The surface this nanobody covered was a patch of strand and loop, with helices at its edges, on an HTH hxlR-type domain-containing protein from a Thermoprotei archaeon. The structures described here were modeled, and every verdict on binding was a prediction drawn from the modeled interface, never a measurement.

The target, possibly one domain of a longer protein: MKREFWRALRVAEPFTASYIYEILLEISKGPKRFVDLKEACPNEKTRSKRLKELLRKQLIKAVVLEDPFNRPRIFYVLTEKGDRVLSALRKLREVCVEKG

The starting nanobody, numbered sequentially rather than by an antibody scheme: QVQLVESGGGSVQAGGSLRLSCAASGSVQSIVWMGWFRQAPGKEREGVAALYVREGETYYADSVKGRFTVSLDNAKNTVYLQMNSLKPEDTALYYCAARTIYIRSSTDVIPEYYWGQGTQVTVSA

Predicted structure:
Amino acid sequence: MKREFWRALRVAEPFTASYIYEILLEISKGPKRFVDLKEACPNEKTRSKRLKELLRKQLIKAVVLEDPFNRPRIFYVLTEKGDRVLSALRKLREVCVEKG
Amino acid sequence: QVQLVESGGGSVQAGGSLRLSCAASGSVQSIVWMGWFRQAPGKEREGVAALYVREGETYYADSVKGRFTVSLDNAKNTVYLQMNSLKPEDTALYYCAARTIYIRSSTDVIPEYYWGQGTQVTVSA
Repeated sequence: MKREFWRALRVAEPFTASYIYEILLEISKGPKRFVDLKEACPNEKTRSKRLKELLRKQLIKAVVLEDPFNRPRIFYVLTEKGDRVLSALRKLREVCVEKG
Repeated sequence: QVQLVESGGGSVQAGGSLRLSCAASGSVQSIVWMGWFRQAPGKEREGVAALYVREGETYYADSVKGRFTVSLDNAKNTVYLQMNSLKPEDTALYYCAARTIYIRSSTDVIPEYYWGQGTQVTVSA
């Protein structure tokens, strides 16, 4: 087993962890609140952990905006790096599920 | 950019009904919520109703709960405000608003407000 292969998998871990692709895909469709990501990642603890990882890796950004009733809301948006990672993950999924 | 076109204002007697419409066009994917504000002469603009466009969650000012309903037609990118049991104190200039978040560059995220021109609602005693 090659050491470089395992190191590459570890470096890629935030990008290949469960629900990362689904969360990035939804955010790519437009700004999302935490609750808007329920179908992509139903478990709230997992969803929170994944969003923190995505923020730390600068794949998404958080924007705080007040609504018409002065309630602050957090919206997640995709960064350019996040879009490139999503594109790479999409190609990886296509290869992995391809028949033939 | 987002453009908002309002319609449906007018005059009505107390207890009557009106329906306001606001059609959004342009960069509608950047919209996070749409809603209605109102401003009576000499008063500050206040929020009336809001709708978060992704899951359809709605919110209302206490003064209009049970009388006003906000809804969205996603196919037309149009938000409606159904106003029932109107009172003289509902008299105001009503504005449609959209809140957006744009990504200008890989590091630049720009929130913006877009406003309609306003439509007058007048409720006679």

At the outset, CDR3 lay across the target's strand residues Val63, Leu65, Phe75 and Val77, with the binder's Ile101 in the middle. CDR1 met the target's Pro31 and Pro68, and CDR2 faced a charged edge around its Lys32, Arg33 and Asp36. Each design was compared with the baseline, meaning the best sequence up to that point.

The first design carried p.Pro111Lys in CDR3, and predicted affinity was higher. Proline had rested on the target's Leu65. Lysine kept that contact, added the target's Val63 and hydrogen-bonded to the backbone of its Val64. Lysine's hydrocarbon stem and polar tip probably suited a strand offering both greasy side chains and an available backbone. This became the baseline.

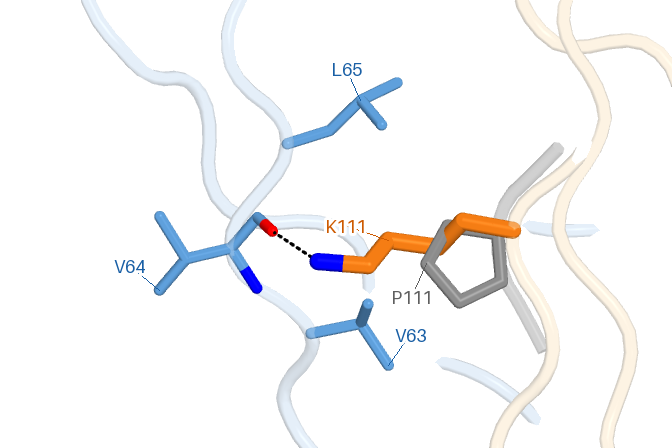
The site of p.Pro111Lys, with the old side chain in gray, the new one in orange, and the target's Val63, Val64 and Leu65 in blue. These views use one predicted model apiece and draw its polar contacts as dashes; the description keeps to bonds found in a majority of the models.

Two residues along, p.Tyr113Lys was expected to reduce affinity. Tyrosine had only grazed the target's Pro68, lysine found no lasting partner, and the binder's Glu55 gained a salt bridge to the target's Arg33. These contacts did not explain the loss, and the edit was dropped.

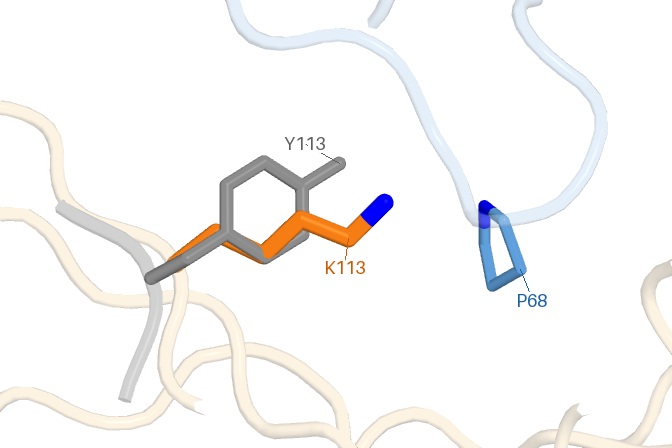
The p.Tyr113Lys edit beside the target's Pro68.

With p.Ser30Leu in CDR1 and p.Arg99Leu and p.Val109Ile in CDR3, computed binding went down sharply. In the baseline, serine had brushed the target's Pro31, arginine had lain against Leu65, and valine against Val63. The new design could not be placed reliably on the target, so the fault could not be traced to any one edit.

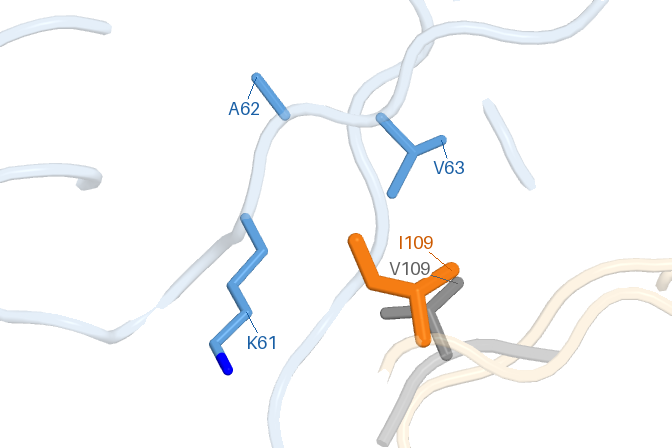
The p.Val109Ile edit with the target's Lys61, Ala62 and Val63.

A design combining p.Val32Trp, p.Trp33Phe and p.Tyr113Ile was predicted to bind much worse. The binder's Val32 had sat against the target's Pro31 and Phe75, its Trp33 had covered Asp67 and Pro68 while hydrogen-bonding to Asp67, and its Tyr113 had been peripheral. No trustworthy complex emerged. Tryptophan may have been too bulky for valine's place, though that edit was never tested alone.

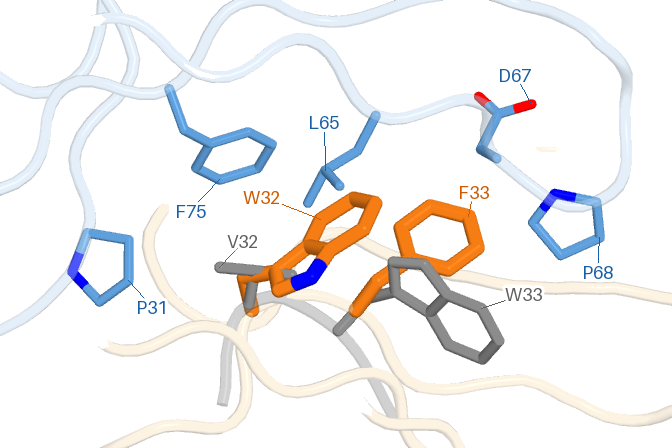
The p.Val32Trp and p.Trp33Phe edits with the target's Pro31, Leu65, Asp67, Pro68 and Phe75.

In CDR2, p.Tyr52Glu gave lower predicted affinity. The tyrosine had contacted the target's Arg33, Asp67 and Phe75, whereas glutamate kept only Arg33, with which it formed a salt bridge. An exposed ion pair was apparently poor payment for the packing of an aromatic ring, so tyrosine stayed.

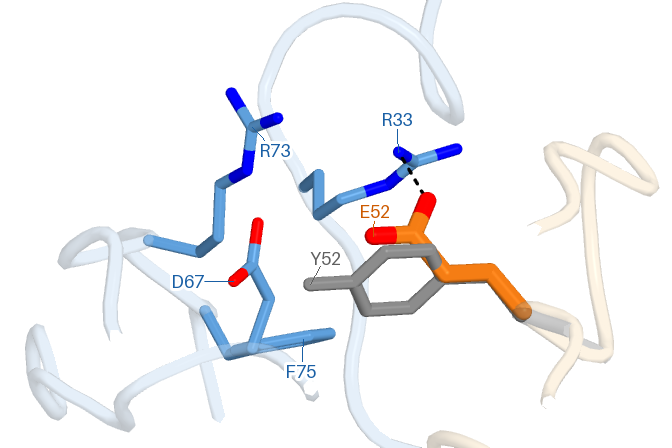
The p.Tyr52Glu edit among the target's Arg33, Asp67, Arg73 and Phe75.

Next came p.Val32Ala, p.Ser106Gly and p.Val109Pro, which together were expected to enhance affinity. Alanine still reached the target's Pro31 and Phe75, proline added Lys61 to valine's contact with Val63, and position 106 stayed marginal, grazing Glu80 instead of Lys61. The binder's Trp33 gained a hydrogen bond to the target's Glu66 backbone and its Ile101 picked up Val77, although its Glu57 lost a salt bridge to Arg73. The loops may have settled more closely onto the strands, but no single edit could be credited. All three entered the baseline.

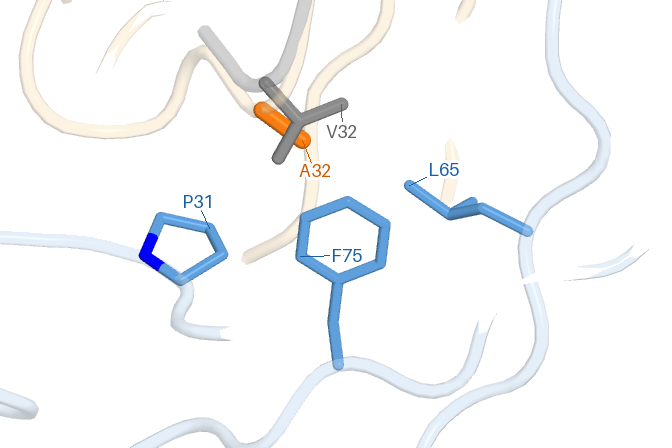
The p.Val32Ala edit with the target's Pro31, Leu65 and Phe75.

The combination of p.Arg54Asp, p.Pro109Tyr and p.Lys111Met was predicted to bind far more weakly. Aspartate gave up arginine's contacts with the target's Lys29 backbone and Lys32, pairing with Arg33 but sitting near the like-charged Asp36. Tyrosine extended position 109 to the target's Val77. Methionine kept lysine's packing but, lacking a donor at its tip, lost the hydrogen bond to the target's Val64. The whole binder shifted, which obscured the individual effects, and the baseline stood.

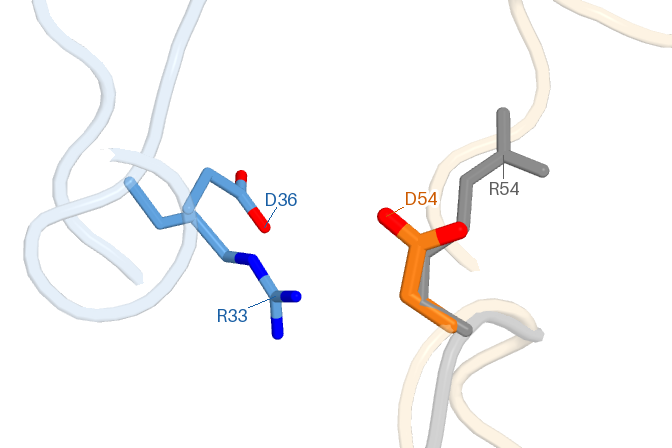
The p.Arg54Asp edit with the target's Arg33 and Asp36, the old binder superposed on the new pose.

Tested alone, p.Arg54Val left predicted affinity essentially unchanged. Valine still lay against the target's Lys32 and Asp36. It removed the positive charge near Lys32, but the hydrogen bond to the target's Lys29 backbone went too, as did one from the binder's Tyr52 to Asp67. Relief and loss may have cancelled out, and arginine was retained.

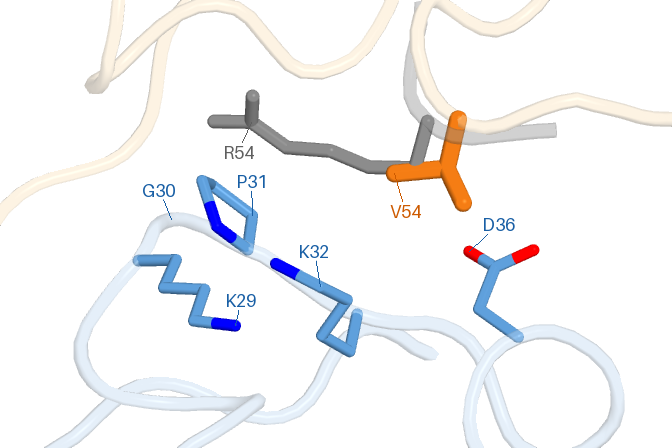
The p.Arg54Val edit beside the target's Lys29, Gly30, Pro31, Lys32 and Asp36.

When p.Tyr52Gln, p.Arg54Gly and p.Ile101Asn were made together, predicted affinity was much lower, and no dependable binding position was found. The edits removed the tyrosine ring from the target's Arg33, Arg73 and Phe75, and the arginine from its Lys32 and Asp36. They also put a polar amide where isoleucine had nestled among the target's Pro31, Val63, Leu65, Phe75 and Val77. That hydrophobic patch would be a poor home for asparagine, but its share of the loss was unknown.

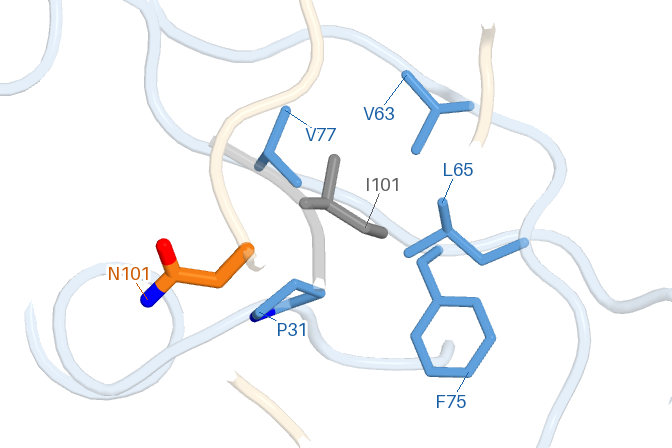
The p.Ile101Asn edit amid the target's Pro31, Val63, Leu65, Phe75 and Val77.

The single edit p.Tyr113His made no real difference to computed binding and was not kept. In this baseline tyrosine only skimmed the target's Glu66, and histidine made no persistent contact. Since lysine had fared worse here, a ring may have helped the binder's own loop, though the interface offered no evidence for that.

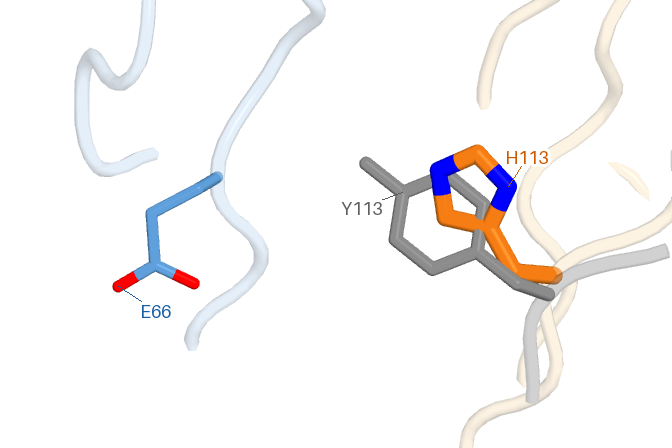
The p.Tyr113His edit near the target's Glu66.

Within CDR3, p.Arg99Lys, p.Asp108Gly and p.Pro109Arg were together expected to reduce affinity greatly. The original arginine had leaned on the target's Leu65, the aspartate had formed a salt bridge with Lys61, and the proline had touched Lys61 and Val63. Removing an acid and adding a base beside that lysine plausibly turned attraction into repulsion, but the modeled complex was too uncertain to show it.

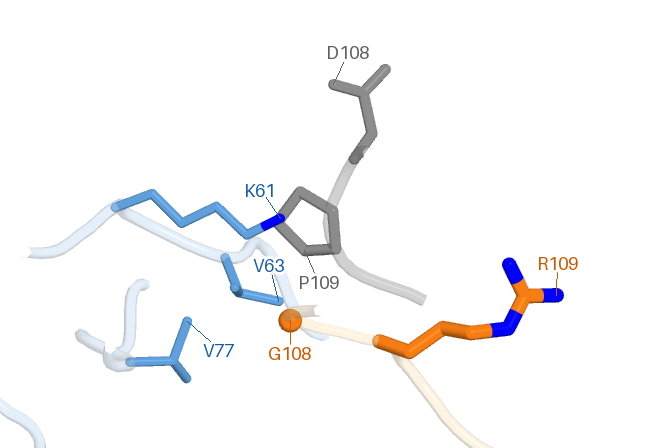
The p.Pro109Arg and p.Asp108Gly edits with the target's Lys61, Val63 and Val77.

The design with p.Gln29Lys and p.Trp33Tyr in CDR1 and p.Glu55Asp in CDR2 was predicted to bind more tightly. Where glutamine had made only glancing contacts, lysine hydrogen-bonded to the target's Ser28 backbone. Tyrosine lost tryptophan's bond to the Glu66 backbone but added the target's Leu65 and Phe75 to Asp67 and Pro68. Aspartate formed a salt bridge with the target's Arg33, while remaining near Asp36.

The neighbors adjusted too. The binder's Tyr52 moved its hydrogen bond from the target's Asp67 to Asp36, and its Tyr59 gained Asp67, while its Ala32 left Pro31 and its Phe37 left Pro68. With the credit undivided among the edits, this became the baseline.

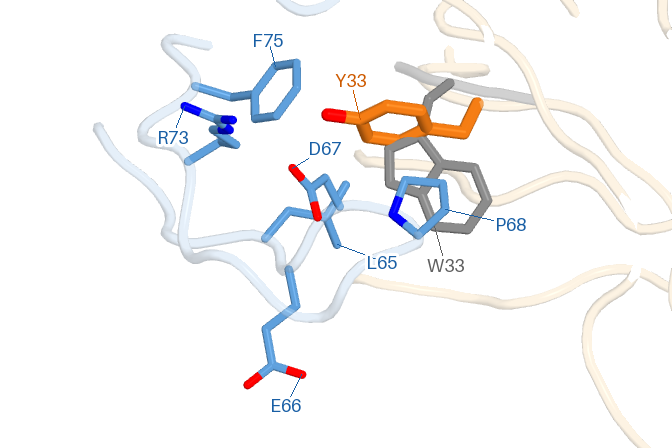
The p.Trp33Tyr edit with the target's Leu65, Glu66, Asp67, Pro68, Arg73 and Phe75.

With p.Ala50Thr in CDR2, computed binding went down. Alanine had sat against the target's Pro68, whereas threonine met Phe69, and the binder's Tyr59 lost the target's Asp67 and Pro68. New contacts from the binder's Phe37 to Pro68 and its Lys111 to Glu66 did not compensate. The branched side chain probably crowded this target loop, and alanine remained.

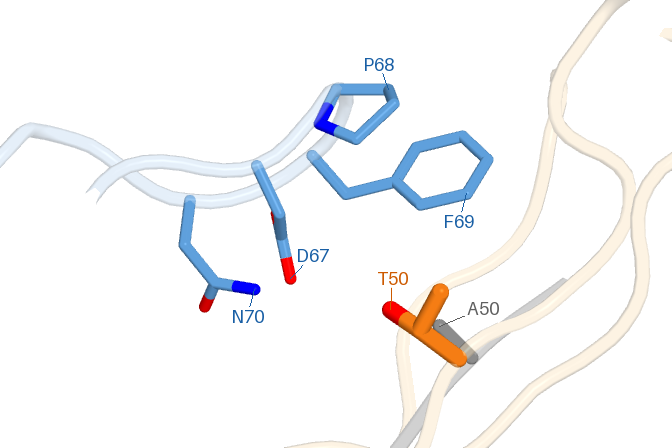
The p.Ala50Thr edit beside the target's Asp67, Pro68, Phe69 and Asn70.

Another design joined p.Lys29Ser, p.Val53Thr and p.Asp108Arg, and it was predicted to bind far worse. Serine lost the hydrogen bond to the target's Ser28, position 53 had no stable contact before or after, and arginine abolished the salt bridge to the target's Lys61. The binder moved, pulling its Tyr33 off the target's Leu65 and Phe75, although its Arg54 now paired with Asp36. The charge reversal was a plausible cause, but was not isolated.

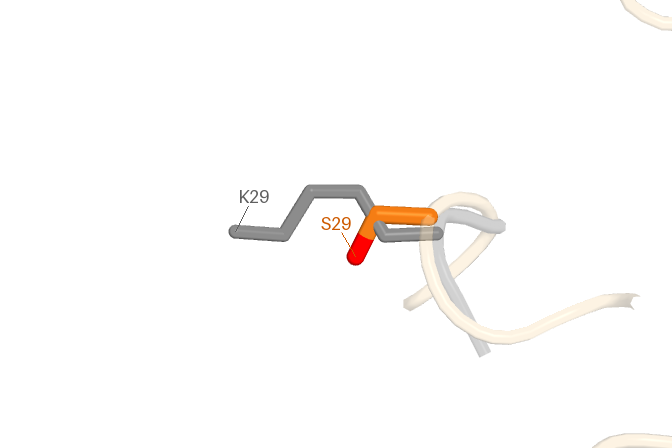
The p.Lys29Ser edit, with the old binder superposed on the new pose and no target residue near enough to draw.

For p.Ile31Met, p.Tyr59Trp and p.Ser105Lys together, predicted affinity was lower. Methionine lost isoleucine's faint touch on the target's Pro31, tryptophan kept Pro68 and Phe69 but not Asp67, and lysine forfeited serine's hydrogen bond to Glu80 without forming a salt bridge. The binder's Pro109 and Lys111 also lost the target's Val77 and Val63, respectively. The larger side chains seemed to loosen the fit, and none was adopted.

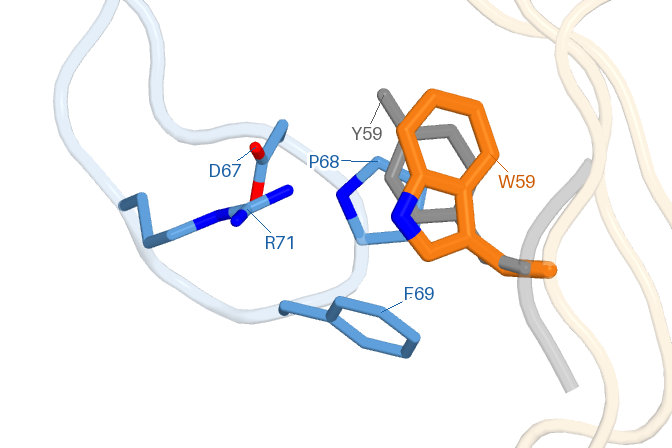
The p.Tyr59Trp edit with the target's Asp67, Pro68, Phe69 and Arg71.

A design bearing p.Lys29Thr, p.Tyr33Ile and p.Arg54Tyr was predicted to bind more weakly. Threonine lost the bond to the target's Ser28, and isoleucine held Asp67 and Phe75 but no longer reached Leu65 or Pro68. The new tyrosine kept the target's Lys32 and Asp36 and added a hydrogen bond to Glu26, while the binder's Tyr52 let go of Asp36. Gains at the rim presumably fell short of losses nearer the center, and the baseline held.

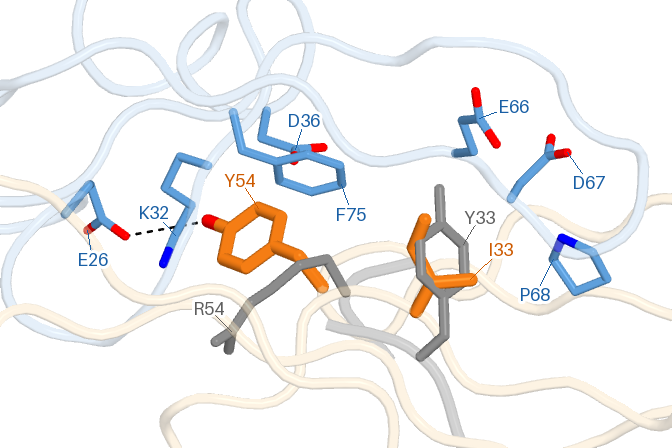
The p.Tyr33Ile and p.Arg54Tyr edits with the target's Glu26, Lys32, Asp36, Asp67, Pro68 and Phe75.

On its own, p.Tyr59His was expected to reduce affinity. Tyrosine had spanned the target's Asp67, Pro68 and Phe69, whereas histidine kept only Phe69 and turned to Arg71, with which it hydrogen-bonded. Both histidine and the earlier tryptophan missed Asp67, suggesting that tyrosine's shape best matched this loop, and it was kept.

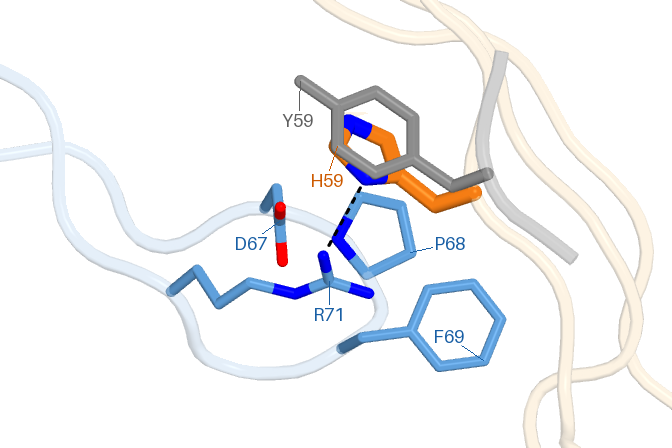
The p.Tyr59His edit with the target's Asp67, Pro68, Phe69 and Arg71.

The reversion p.Tyr33Trp sent computed binding down. Tryptophan recovered its hydrogen bond to the target's Glu66 backbone but gave up Leu65 and Phe75. The binder's Tyr52 swung from the target's Asp36 to Arg73, and its Tyr59 lost Asp67. This isolated one part of the earlier triple edit: tyrosine was favored here, probably because it reached the hydrophobic strands while still covering Pro68. It stayed in place.

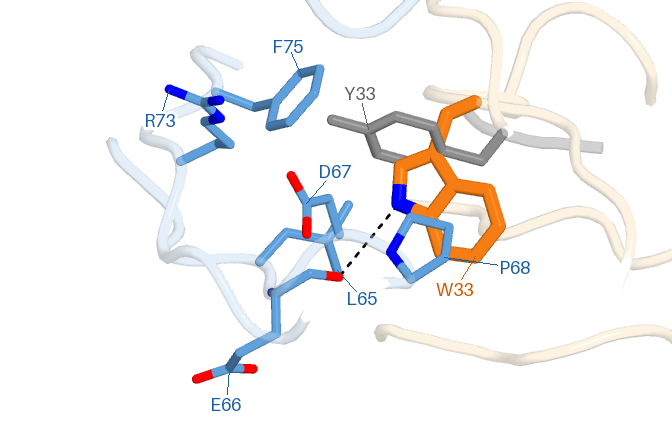
The p.Tyr33Trp edit with the target's Leu65, Glu66, Asp67, Pro68, Arg73 and Phe75.

With p.Ser30Asn, p.Arg99His and p.Asp108Gly, predicted affinity was far lower. Asparagine lost serine's light touch on the target's Pro31, histidine met Pro68 instead of Leu65, and glycine could not bridge to Lys61. The binder slid, taking its Ala32 and Tyr33 off the target's Phe75. Every design that altered the binder's Arg99 or Asp108 had suffered a large predicted loss, though always with other edits present.

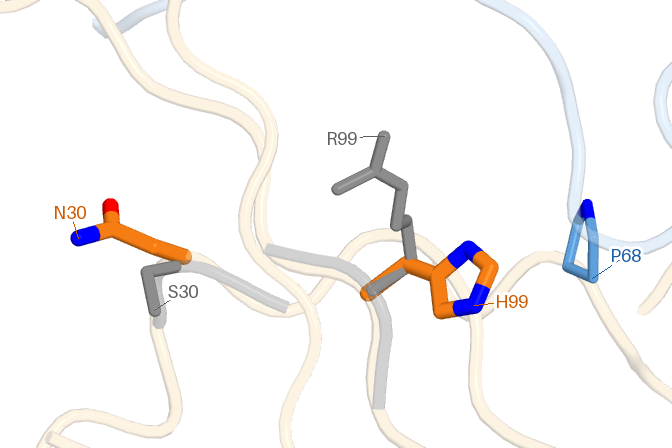
The p.Arg99His and p.Ser30Asn edits with the target's Pro68, the old binder superposed on the new pose.

The best design overall therefore carried p.Gln29Lys, p.Val32Ala, p.Trp33Tyr, p.Glu55Asp, p.Ser106Gly, p.Val109Pro and p.Pro111Lys. It was predicted to bind far better than the starting nanobody, and its interface was modeled with confidence.

Its sequence: QVQLVESGGGSVQAGGSLRLSCAASGSVKSIAYMGWFRQAPGKEREGVAALYVRDGETYYADSVKGRFTVSLDNAKNTVYLQMNSLKPEDTALYYCAARTIYIRSGTDPIKEYYWGQGTQVTVSA

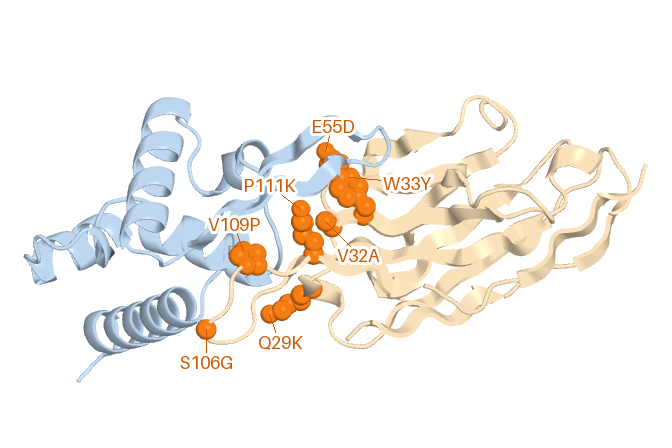
The complete final complex, with the target in pale blue, the binder in pale orange, and side chains that differ from the start as orange spheres.

Taken together, the predictions favored a binder that covered the target's hydrophobic strands and the adjoining Pro68 loop. The binder's Ile101 supplied the central aliphatic contact, flanked by Pro109 and Ile103. Single edits gave the firmest preferences: tyrosine at binder positions 33, 52 and 59, a small alanine at 50, and a lysine at 111 able both to pack and to bond to the target's backbone. Combined edits pointed more tentatively to a small residue at 32, arginine at 99, lysine at 29, and aspartates at 55 and 108 facing the target's Arg33 and Lys61. Position 54 tolerated valine, and 113 tolerated histidine but not lysine. The predictions argued against crowding the Pro68 loop or trading aromatic packing for an isolated salt bridge or hydrogen bond and, less certainly, against a polar residue at 101 or positive charge beside the target's Lys61.